The binder covered a surface formed by two helices, the loops beside them and the edge of a pair of strands. This patch, a mixture of charged side chains, tyrosines and exposed backbone, belonged to an ArnR1-like winged helix-turn-helix domain-containing protein from Sulfolobaceae.

Target sequence: MPTLNEFEYPIYYLEILKRLNEPKGIRQLEKETGLNYHKIYNALKNLEIDGIVSRRDAGKEKLYYLTEKGYELLRKLRVILIE

Starting antibody Fv: VH: EVQLQQSGAELVKPGASVKISCKASGYTFTDHYMNWVKQSRGKSLEWIGYIYPGTGNTNYNQRFKGKATLTVDKSSSTAYIQLNSLTSEDSAVYYCARQGEIGPMRFSYWGQGTSVTVSS VL: DIVMTQTTSSLSASLGDRVTISCRASQDVHKYLNWYQQKPDGTVKLLLYYASYLQSGVPSRFSGSGSGTDYSLTISNLEPEDIATYYCQQAFSSPLTFGGGTKLEIK

The two are predicted to dock like this:
Amino acid sequence: MPTLNEFEYPIYYLEILKRLNEPKGIRQLEKETGLNYHKIYNALKNLEIDGIVSRRDAGKEKLYYLTEKGYELLRKLRVILIE
Amino acid sequence: EVQLQQSGAELVKPGASVKISCKASGYTFTDHYMNWVKQSRGKSLEWIGYIYPGTGNTNYNQRFKGKATLTVDKSSSTAYIQLNSLTSEDSAVYYCARQGEIGPMRFSYWGQGTSVTVSS
Amino acid sequence: DIVMTQTTSSLSASLGDRVTISCRASQDVHKYLNWYQQKPDGTVKLLLYYASYLQSGVPSRFSGSGSGTDYSLTISNLEPEDIATYYCQQAFSSPLTFGGGTKLEIK
């Protein structure tokens, strides 16, 4: 059973992860979350190291997306957050 | 339950504009992306774009830039698409569709569709 | 743009049959792949998302599989209500794109 204790990141990381419904760059995530660039950059860096997100080049910017591991983490947390 | 109720069918002349409404209920309107999809008779579905009602932020399929404008009215939980400079190629059924909550952008709930007919 | 190809545009099958509908992406979509059912009256319904997860309220006779560029939808034990057109859709790259559809008829 998933719990919030399995989410070992600052809570604002959830706001970033929820918006990765398609690959997105930091500027788009800034617009959608209201978080500043540096918070998003550091969050994505840490999430990428842990295999929760990955990135691809899209010319002028990098786009981040959920890995299968990242999706499964959010799916487990959805049961807890909705209830 | 989530419901998306679209405005009625439109019969319009070339060169005119039309604005289709999509009234949402059963969820927090500002928390979920609203998408618009076009389907010409006998053809596949085409994604037009989305709007995030909480911020008004939009993302358009390049093919529809200049043709379509997406807006919302948060107070009435209603999303709109305006189509400009109509031609016969704009005749289609237009759907609004709400995104699911997690995972890839998917259209979890659909409006009933609004038929637009552009007659010469 | 990522092109989604459903090479079978229509197919007929008998009640109780098992059918598989294929969808190919022009590049890896990393399981960002959804399936929709459009009934003859125009009603559209999400069936599967992230390649294989079943949307709430969808019968378990629908299943999905695939990775990379190749995905499929399988319908087991066909029922009369399965008369519809089935579309795949990728959400990995903007613009979001749909396959051409596969019309399923029951003979």

None of these binders was made or assayed, so all structures and outcomes are predictions. Numbering runs sequentially along each chain; binder residues are labelled heavy or light.

Initially, heavy Gln99 and Met105 hydrogen-bonded to target Asn21, while heavy Ile102 rested on target Leu74. Light Tyr49, Tyr50 and Tyr53 gathered around target Tyr71. Each step mutated the best design so far, called the template.

## Step 1: Heavy 102, light 30 and 53

Heavy Ile102 to Met, light His30 to Phe and light Tyr53 to His together ranked worse. The original residues had contacted target Leu74, Tyr65 and the Tyr71, Glu72 and Arg75 patch, respectively. The variant could not be placed reliably, so its contacts offered no explanation.

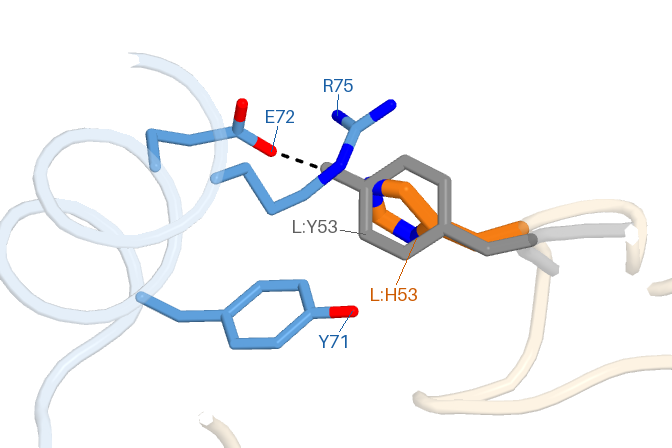
Light Tyr53 (gray) to His (orange), with target Tyr71, Glu72 and Arg75 in blue. Here and below, any dashes link polar atoms that lie close in one sampled model; the discussion ignores those that don't recur across predictions.

## Step 2: Light 50

Light Tyr50 to Phe ranked far better and became the template. Both rings lay against target Glu68 and Tyr71, and only the hydroxyl was removed. Burying an unpaired hydroxyl can be costly, which may have mattered in this background, but the unchanged contacts did not explain so large a gain.

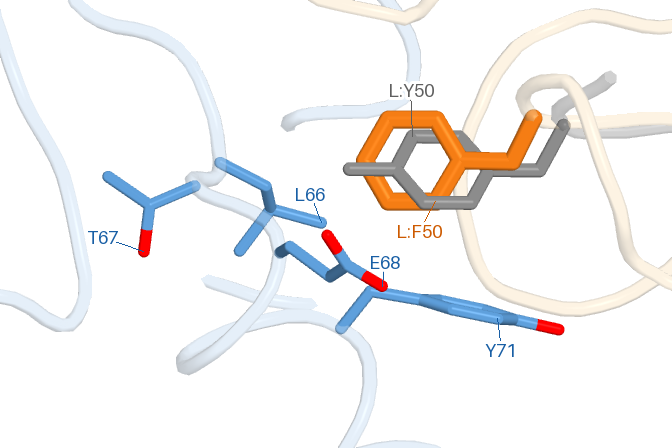
Light Tyr50 to Phe beside target Thr67, Glu68 and Tyr71.

## Step 3: Light 49, 94 and 96

Light Tyr49 to Thr, Ser94 to Asn and Leu96 to Asn were jointly predicted to be beneficial, and all were carried forward. In the framework, light Thr49 still met target Tyr71 but lacked the old hydrogen bond. In CDR-L3, light Asn94 newly grazed target Glu22, while light 96 remained without a steady partner. Heavy Tyr50 and Gln99 also lost hydrogen bonds, leaving the shared gain unexplained.

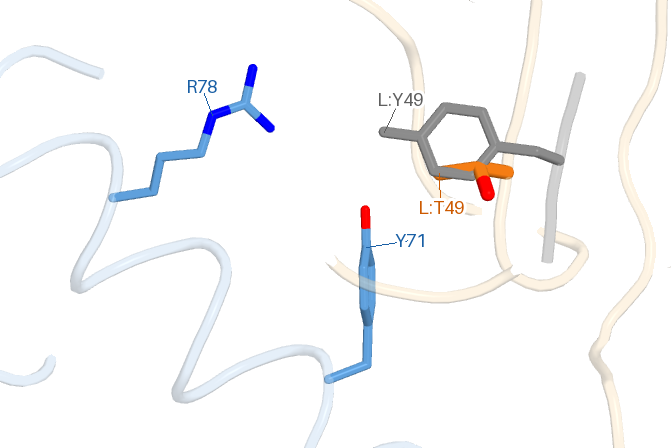
Light Tyr49 to Thr near target Tyr71 and Arg78.

## Step 4: Heavy 108

For heavy Ser108 to Asp, in CDR-H3, the predicted effect was negative. Neither side chain had a lasting contact with the target, so any influence of the added charge was presumably indirect, perhaps through the shape of the loop.

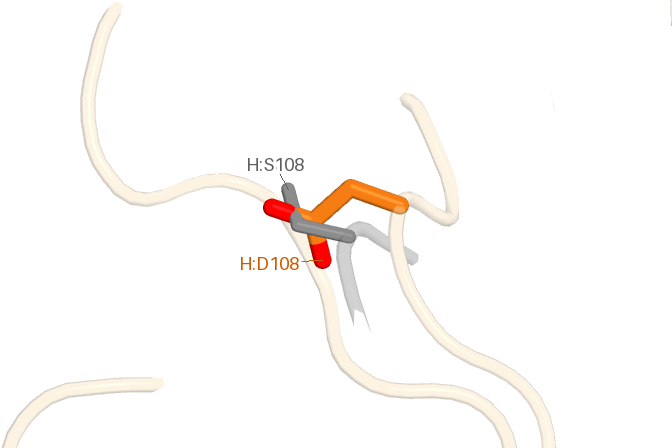
Heavy Ser108 to Asp, with no target residue close enough to draw.

## Step 5: Heavy 101

Heavy Glu101 to Tyr was expected to reduce affinity. This CDR-H3 glutamate had only brushed target Lys18, whereas tyrosine hydrogen-bonded to it. The new bond may have been worth less than a negative charge near the lysine, since opposite charges attract even without close contact.

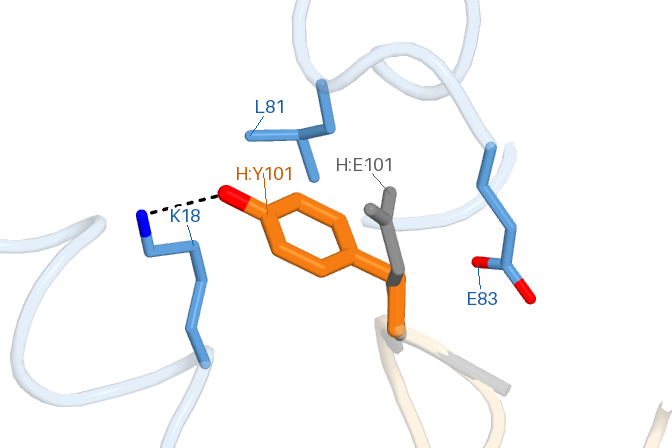
Heavy Glu101 to Tyr near target Lys18, Leu81 and Glu83.

## Step 6: Heavy 103

Heavy Gly103 to Phe was predicted to be strongly deleterious. The CDR-H3 glycine had sat just within reach of target Leu20, Asn21, Leu66 and Tyr71. Phenylalanine pressed against target Tyr71, Leu74 and Arg75, but light Phe50 lost target Thr67 and light Tyr53 lost target Glu68. The ring probably made room for itself at its neighbours' expense.

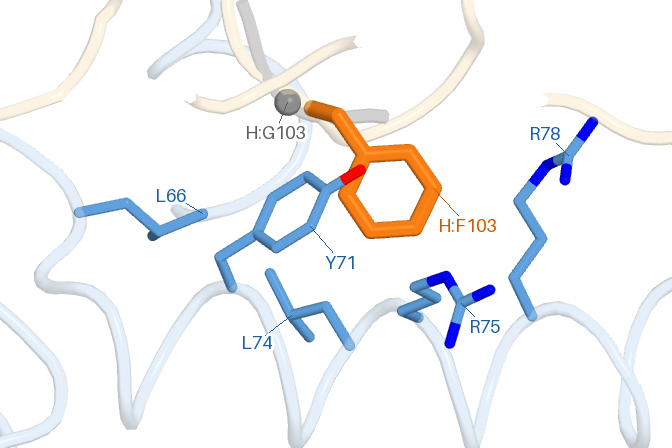
Heavy Gly103 to Phe among target Tyr71, Leu74 and Arg75.

## Step 7: Light 32

Light Tyr32 to Asp ranked far worse. From CDR-L1, the tyrosine had hydrogen-bonded to the backbone of target Leu20 and Leu66 while lying against Asn21, Glu22 and Tyr65. No dependable binding arrangement emerged for the variant. Aspartate was probably too short to bridge those segments, and it offered no ring for packing.

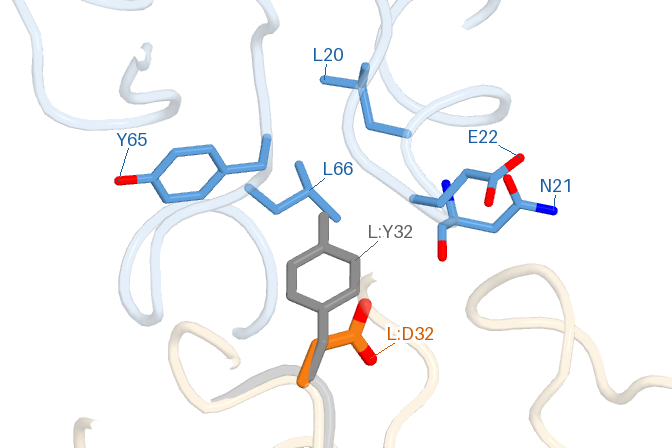
Light Tyr32 to Asp, overlaid on the template's pose, with target Leu20, Asn21, Glu22, Tyr65 and Leu66.

## Step 8: Heavy 106

The predicted effect of heavy Arg106 to Asp was positive, and this CDR-H3 mutation joined the template. Arginine had skimmed target Tyr71. Aspartate made no stable contact, but heavy Gln99 recovered its hydrogen bond to target Asn21. Reversing the charge may have settled the loop or eased repulsion from target Arg75 and Arg78.

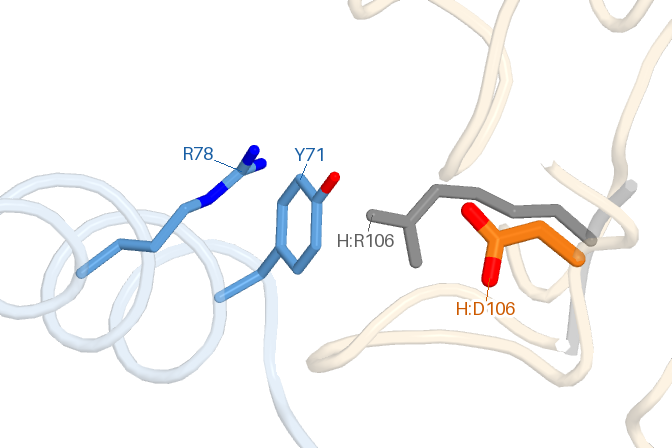
Heavy Arg106 to Asp near target Tyr71 and Arg78.

## Step 9: Light 50

Light Phe50 to Val was expected to reduce affinity sharply. The CDR-L2 ring had spanned target Thr67, Glu68 and Tyr71, whereas valine reached only Tyr71. Light His30 also left target Tyr65, and light Tyr32 lost its bond to the backbone of target Leu20. Hydrophobicity alone seemed insufficient without the breadth of a ring.

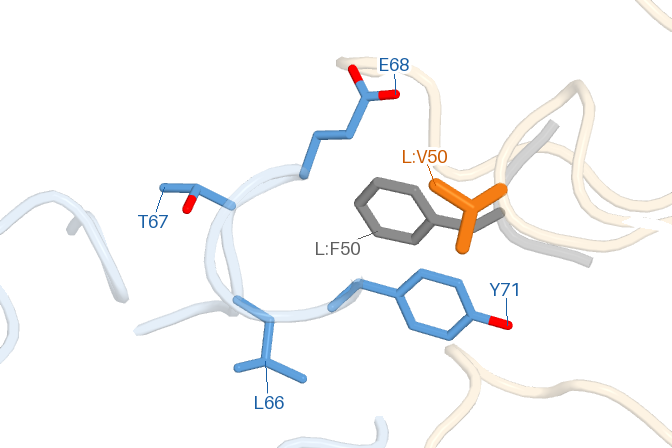
Light Phe50 to Val beside target Thr67, Glu68 and Tyr71.

## Step 10: Heavy 57 and 101, light 53

Combining heavy Asn57 to Gln, heavy Glu101 to His and light Tyr53 to Phe had a strongly negative predicted effect. Heavy 57 stayed at the fringe of target Lys31. Heavy His101 leaned on target Lys18 but lacked the negative charge. Light Phe53 kept most of its packing while losing the hydrogen bonds to target Glu68 and Glu72. Those bonds were a plausible cost, though no mutation was isolated.

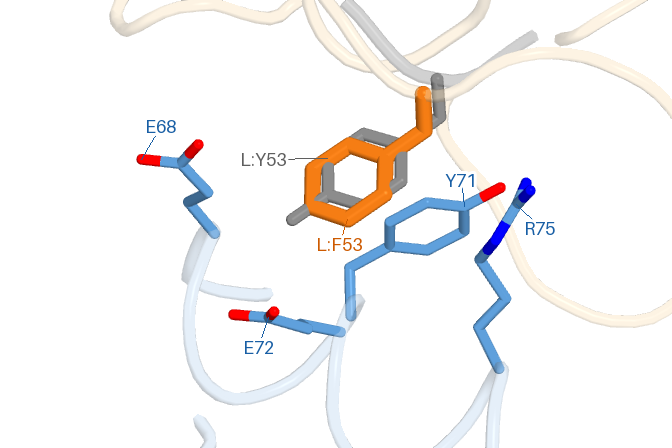
Light Tyr53 to Phe with target Glu68, Tyr71, Glu72 and Arg75.

## Step 11: Light 31

Light Lys31 to His was predicted to be neutral, and the template kept lysine. The salt bridge from this CDR-L1 residue to target Glu68 vanished, and histidine found no steady partner. The bridge apparently contributed little, as often happens when water competes for both charges.

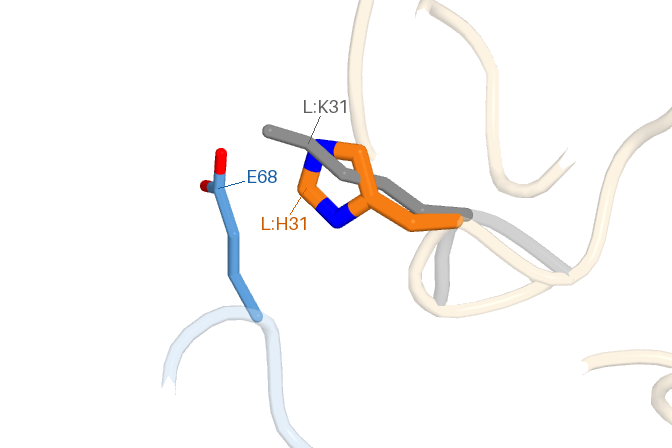
Light Lys31 to His near target Glu68.

## Step 12: Light 32, 50 and 94

A variant carrying light Tyr32 to Lys, Phe50 to Leu and Asn94 to His ranked far worse. Light Lys32 lost the backbone hydrogen bonds and scarcely reached target Leu66, while light Leu50 let go of target Thr67, Glu68 and Tyr71. The binder shifted, and heavy Ile102 came off target Tyr71 and Leu74. A new bond from light His94 to target Glu22 evidently could not offset the combined losses.

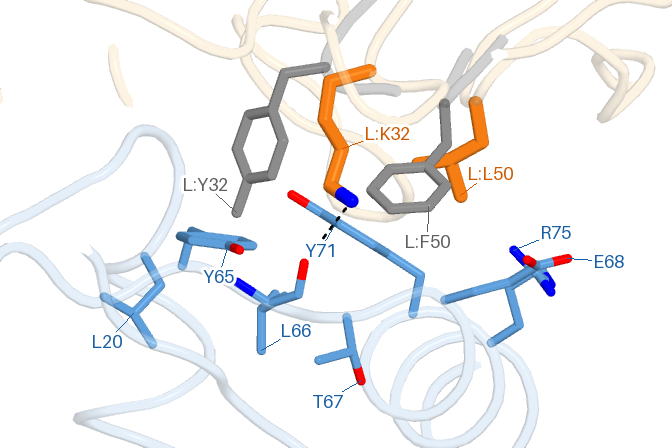
Light Tyr32 to Lys and Phe50 to Leu, with target Leu20, Tyr65, Leu66, Glu68 and Tyr71.

## Step 13: Heavy 103

Heavy Gly103 to Tyr was predicted to be highly deleterious. Where glycine had made only glancing contacts, tyrosine lay against target Tyr71 and Arg75 and hydrogen-bonded to the latter. Meanwhile, light Tyr32 lost its hold on target Leu20 and Asn21, and light His30 lost target Tyr65. As with phenylalanine, bulk here appeared to dislodge light-chain contacts.

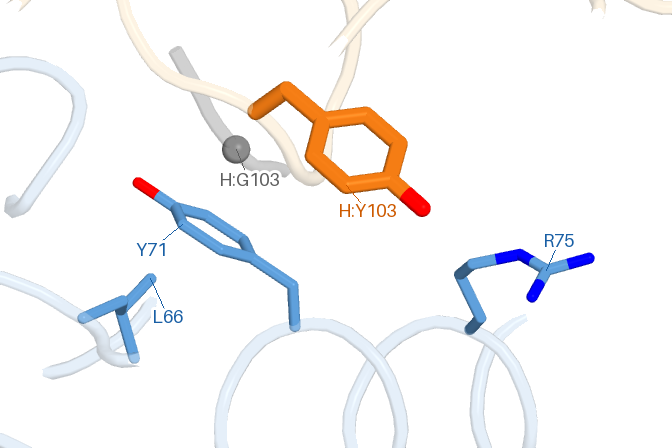
Heavy Gly103 to Tyr among target Leu66, Tyr71 and Arg75.

## Step 14: Light 49, 50 and 96

Light Thr49 to Tyr, Phe50 to Tyr and Asn96 to Leu, all returns to starting residues, together ranked far worse. Light Tyr49 bonded to target Arg75, where threonine had only grazed Tyr71. Light Tyr50 bonded to the backbone of target Glu68 but left Thr67, and light Leu96 brushed target Glu22. Losses elsewhere may have outweighed the new bonds: heavy Ile102 from target Tyr71, light Tyr32's packing on target Leu66, and light Tyr53's bond to target Glu68.

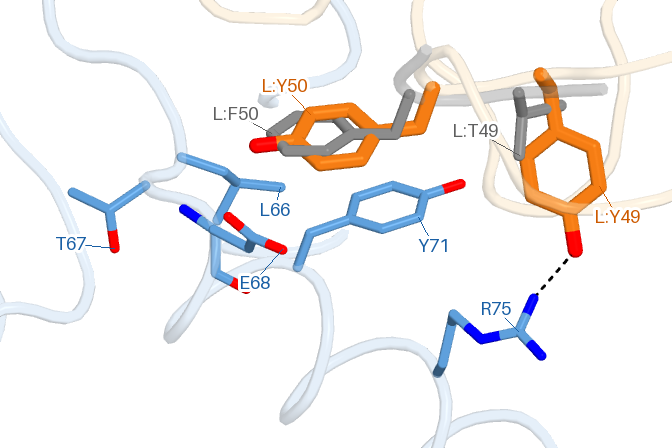
Light Phe50 to Tyr and Thr49 to Tyr, with target Thr67, Glu68, Tyr71 and Arg75.

## Step 15: Light 50

On its own, light Phe50 to Tyr was predicted to be neutral, so phenylalanine stayed. Tyrosine retained packing on target Glu68 and Tyr71 and traded the Thr67 contact for a bond to the Glu68 backbone. The large advantage of phenylalanine in step 2 therefore seemed to depend on background. The penalty in step 14 probably involved light 49, light 96 or their interplay with light 50.

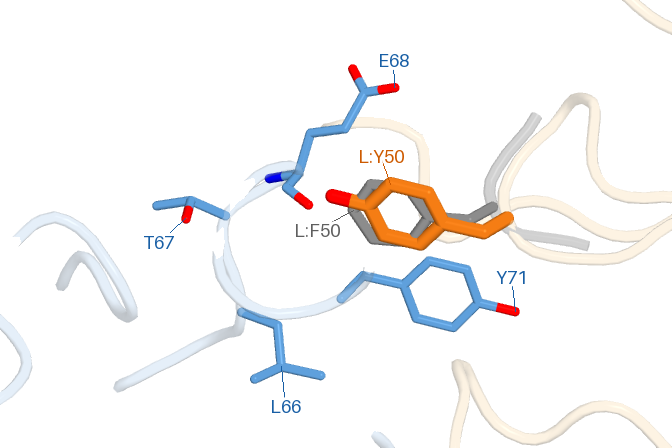
Light Phe50 to Tyr beside target Thr67, Glu68 and Tyr71.

## Step 16: Light 53

Light Tyr53 to Trp, in CDR-L2, was expected to reduce affinity. Tryptophan still covered target Tyr71, Glu72 and Arg75, but gave up the contact with Glu68 and the hydrogen bonds to both glutamates. Light Tyr32 also lost contacts with the target loop from Leu20 to Glu22. A larger ring apparently could not replace a well-placed hydroxyl.

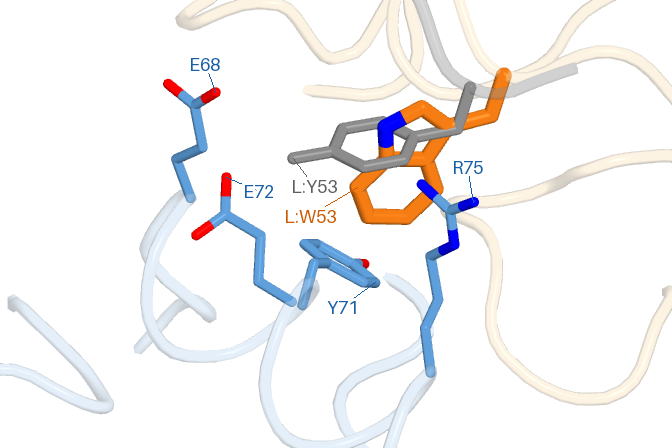
Light Tyr53 to Trp with target Glu68, Tyr71, Glu72 and Arg75.

## Step 17: Heavy 52

Heavy Tyr52 to Phe ranked about level with the template and was not adopted. The CDR-H2 tyrosine, initially hydrogen-bonded to target Arg19, by now hardly reached it, and phenylalanine had no consistent contact. This peripheral hydroxyl seemed dispensable.

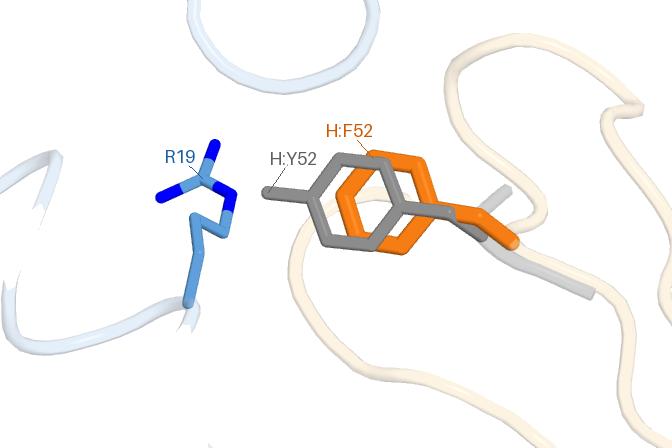
Heavy Tyr52 to Phe near target Arg19.

## The resulting design

The best design was the template from step 8, which ranked far better than the start and had a confidently predicted interface. It carried heavy Arg106 to Asp, with light Tyr49 to Thr, Tyr50 to Phe, Ser94 to Asn and Leu96 to Asn.

Final sequence: VH: EVQLQQSGAELVKPGASVKISCKASGYTFTDHYMNWVKQSRGKSLEWIGYIYPGTGNTNYNQRFKGKATLTVDKSSSTAYIQLNSLTSEDSAVYYCARQGEIGPMDFSYWGQGTSVTVSS VL: DIVMTQTTSSLSASLGDRVTISCRASQDVHKYLNWYQQKPDGTVKLLLTFASYLQSGVPSRFSGSGSGTDYSLTISNLEPEDIATYYCQQAFSNPNTFGGGTKLEIK

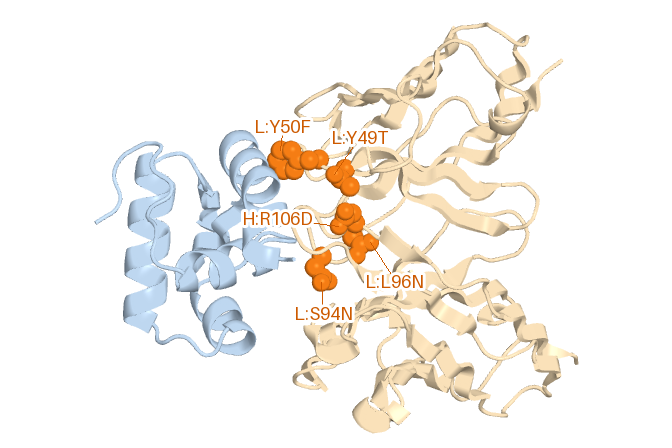
The final complex, with the target pale blue, the binder pale orange and side chains that differ from the start as orange spheres.

The predictions favored an aromatic light-chain surface against this target. Light Tyr32 bridged the backbone of target Leu20 and Leu66. Light 50 suited a ring over target Glu68 and Tyr71, with phenylalanine matching or beating tyrosine. Light Tyr53 combined packing along the helix with hydrogen bonds to target Glu68 and Glu72.

Further support came from heavy Ile102 on the same helix, heavy Gln99 and Met105 at target Asn21, heavy Tyr33 at target Glu32, and light His30 and Phe92 around target Tyr65, though none of these was varied alone. Around this core, the predictions preferred acidic residues at heavy 101 and 106, serine over aspartate at heavy 108, and light Thr49, Asn94 and Asn96 as a group.

They disfavored aromatic bulk in place of heavy Gly103, removal of the rings at light 32 or 50, and replacement of light Tyr53. New contacts generally failed to help when they came at the expense of those these light-chain rings already made.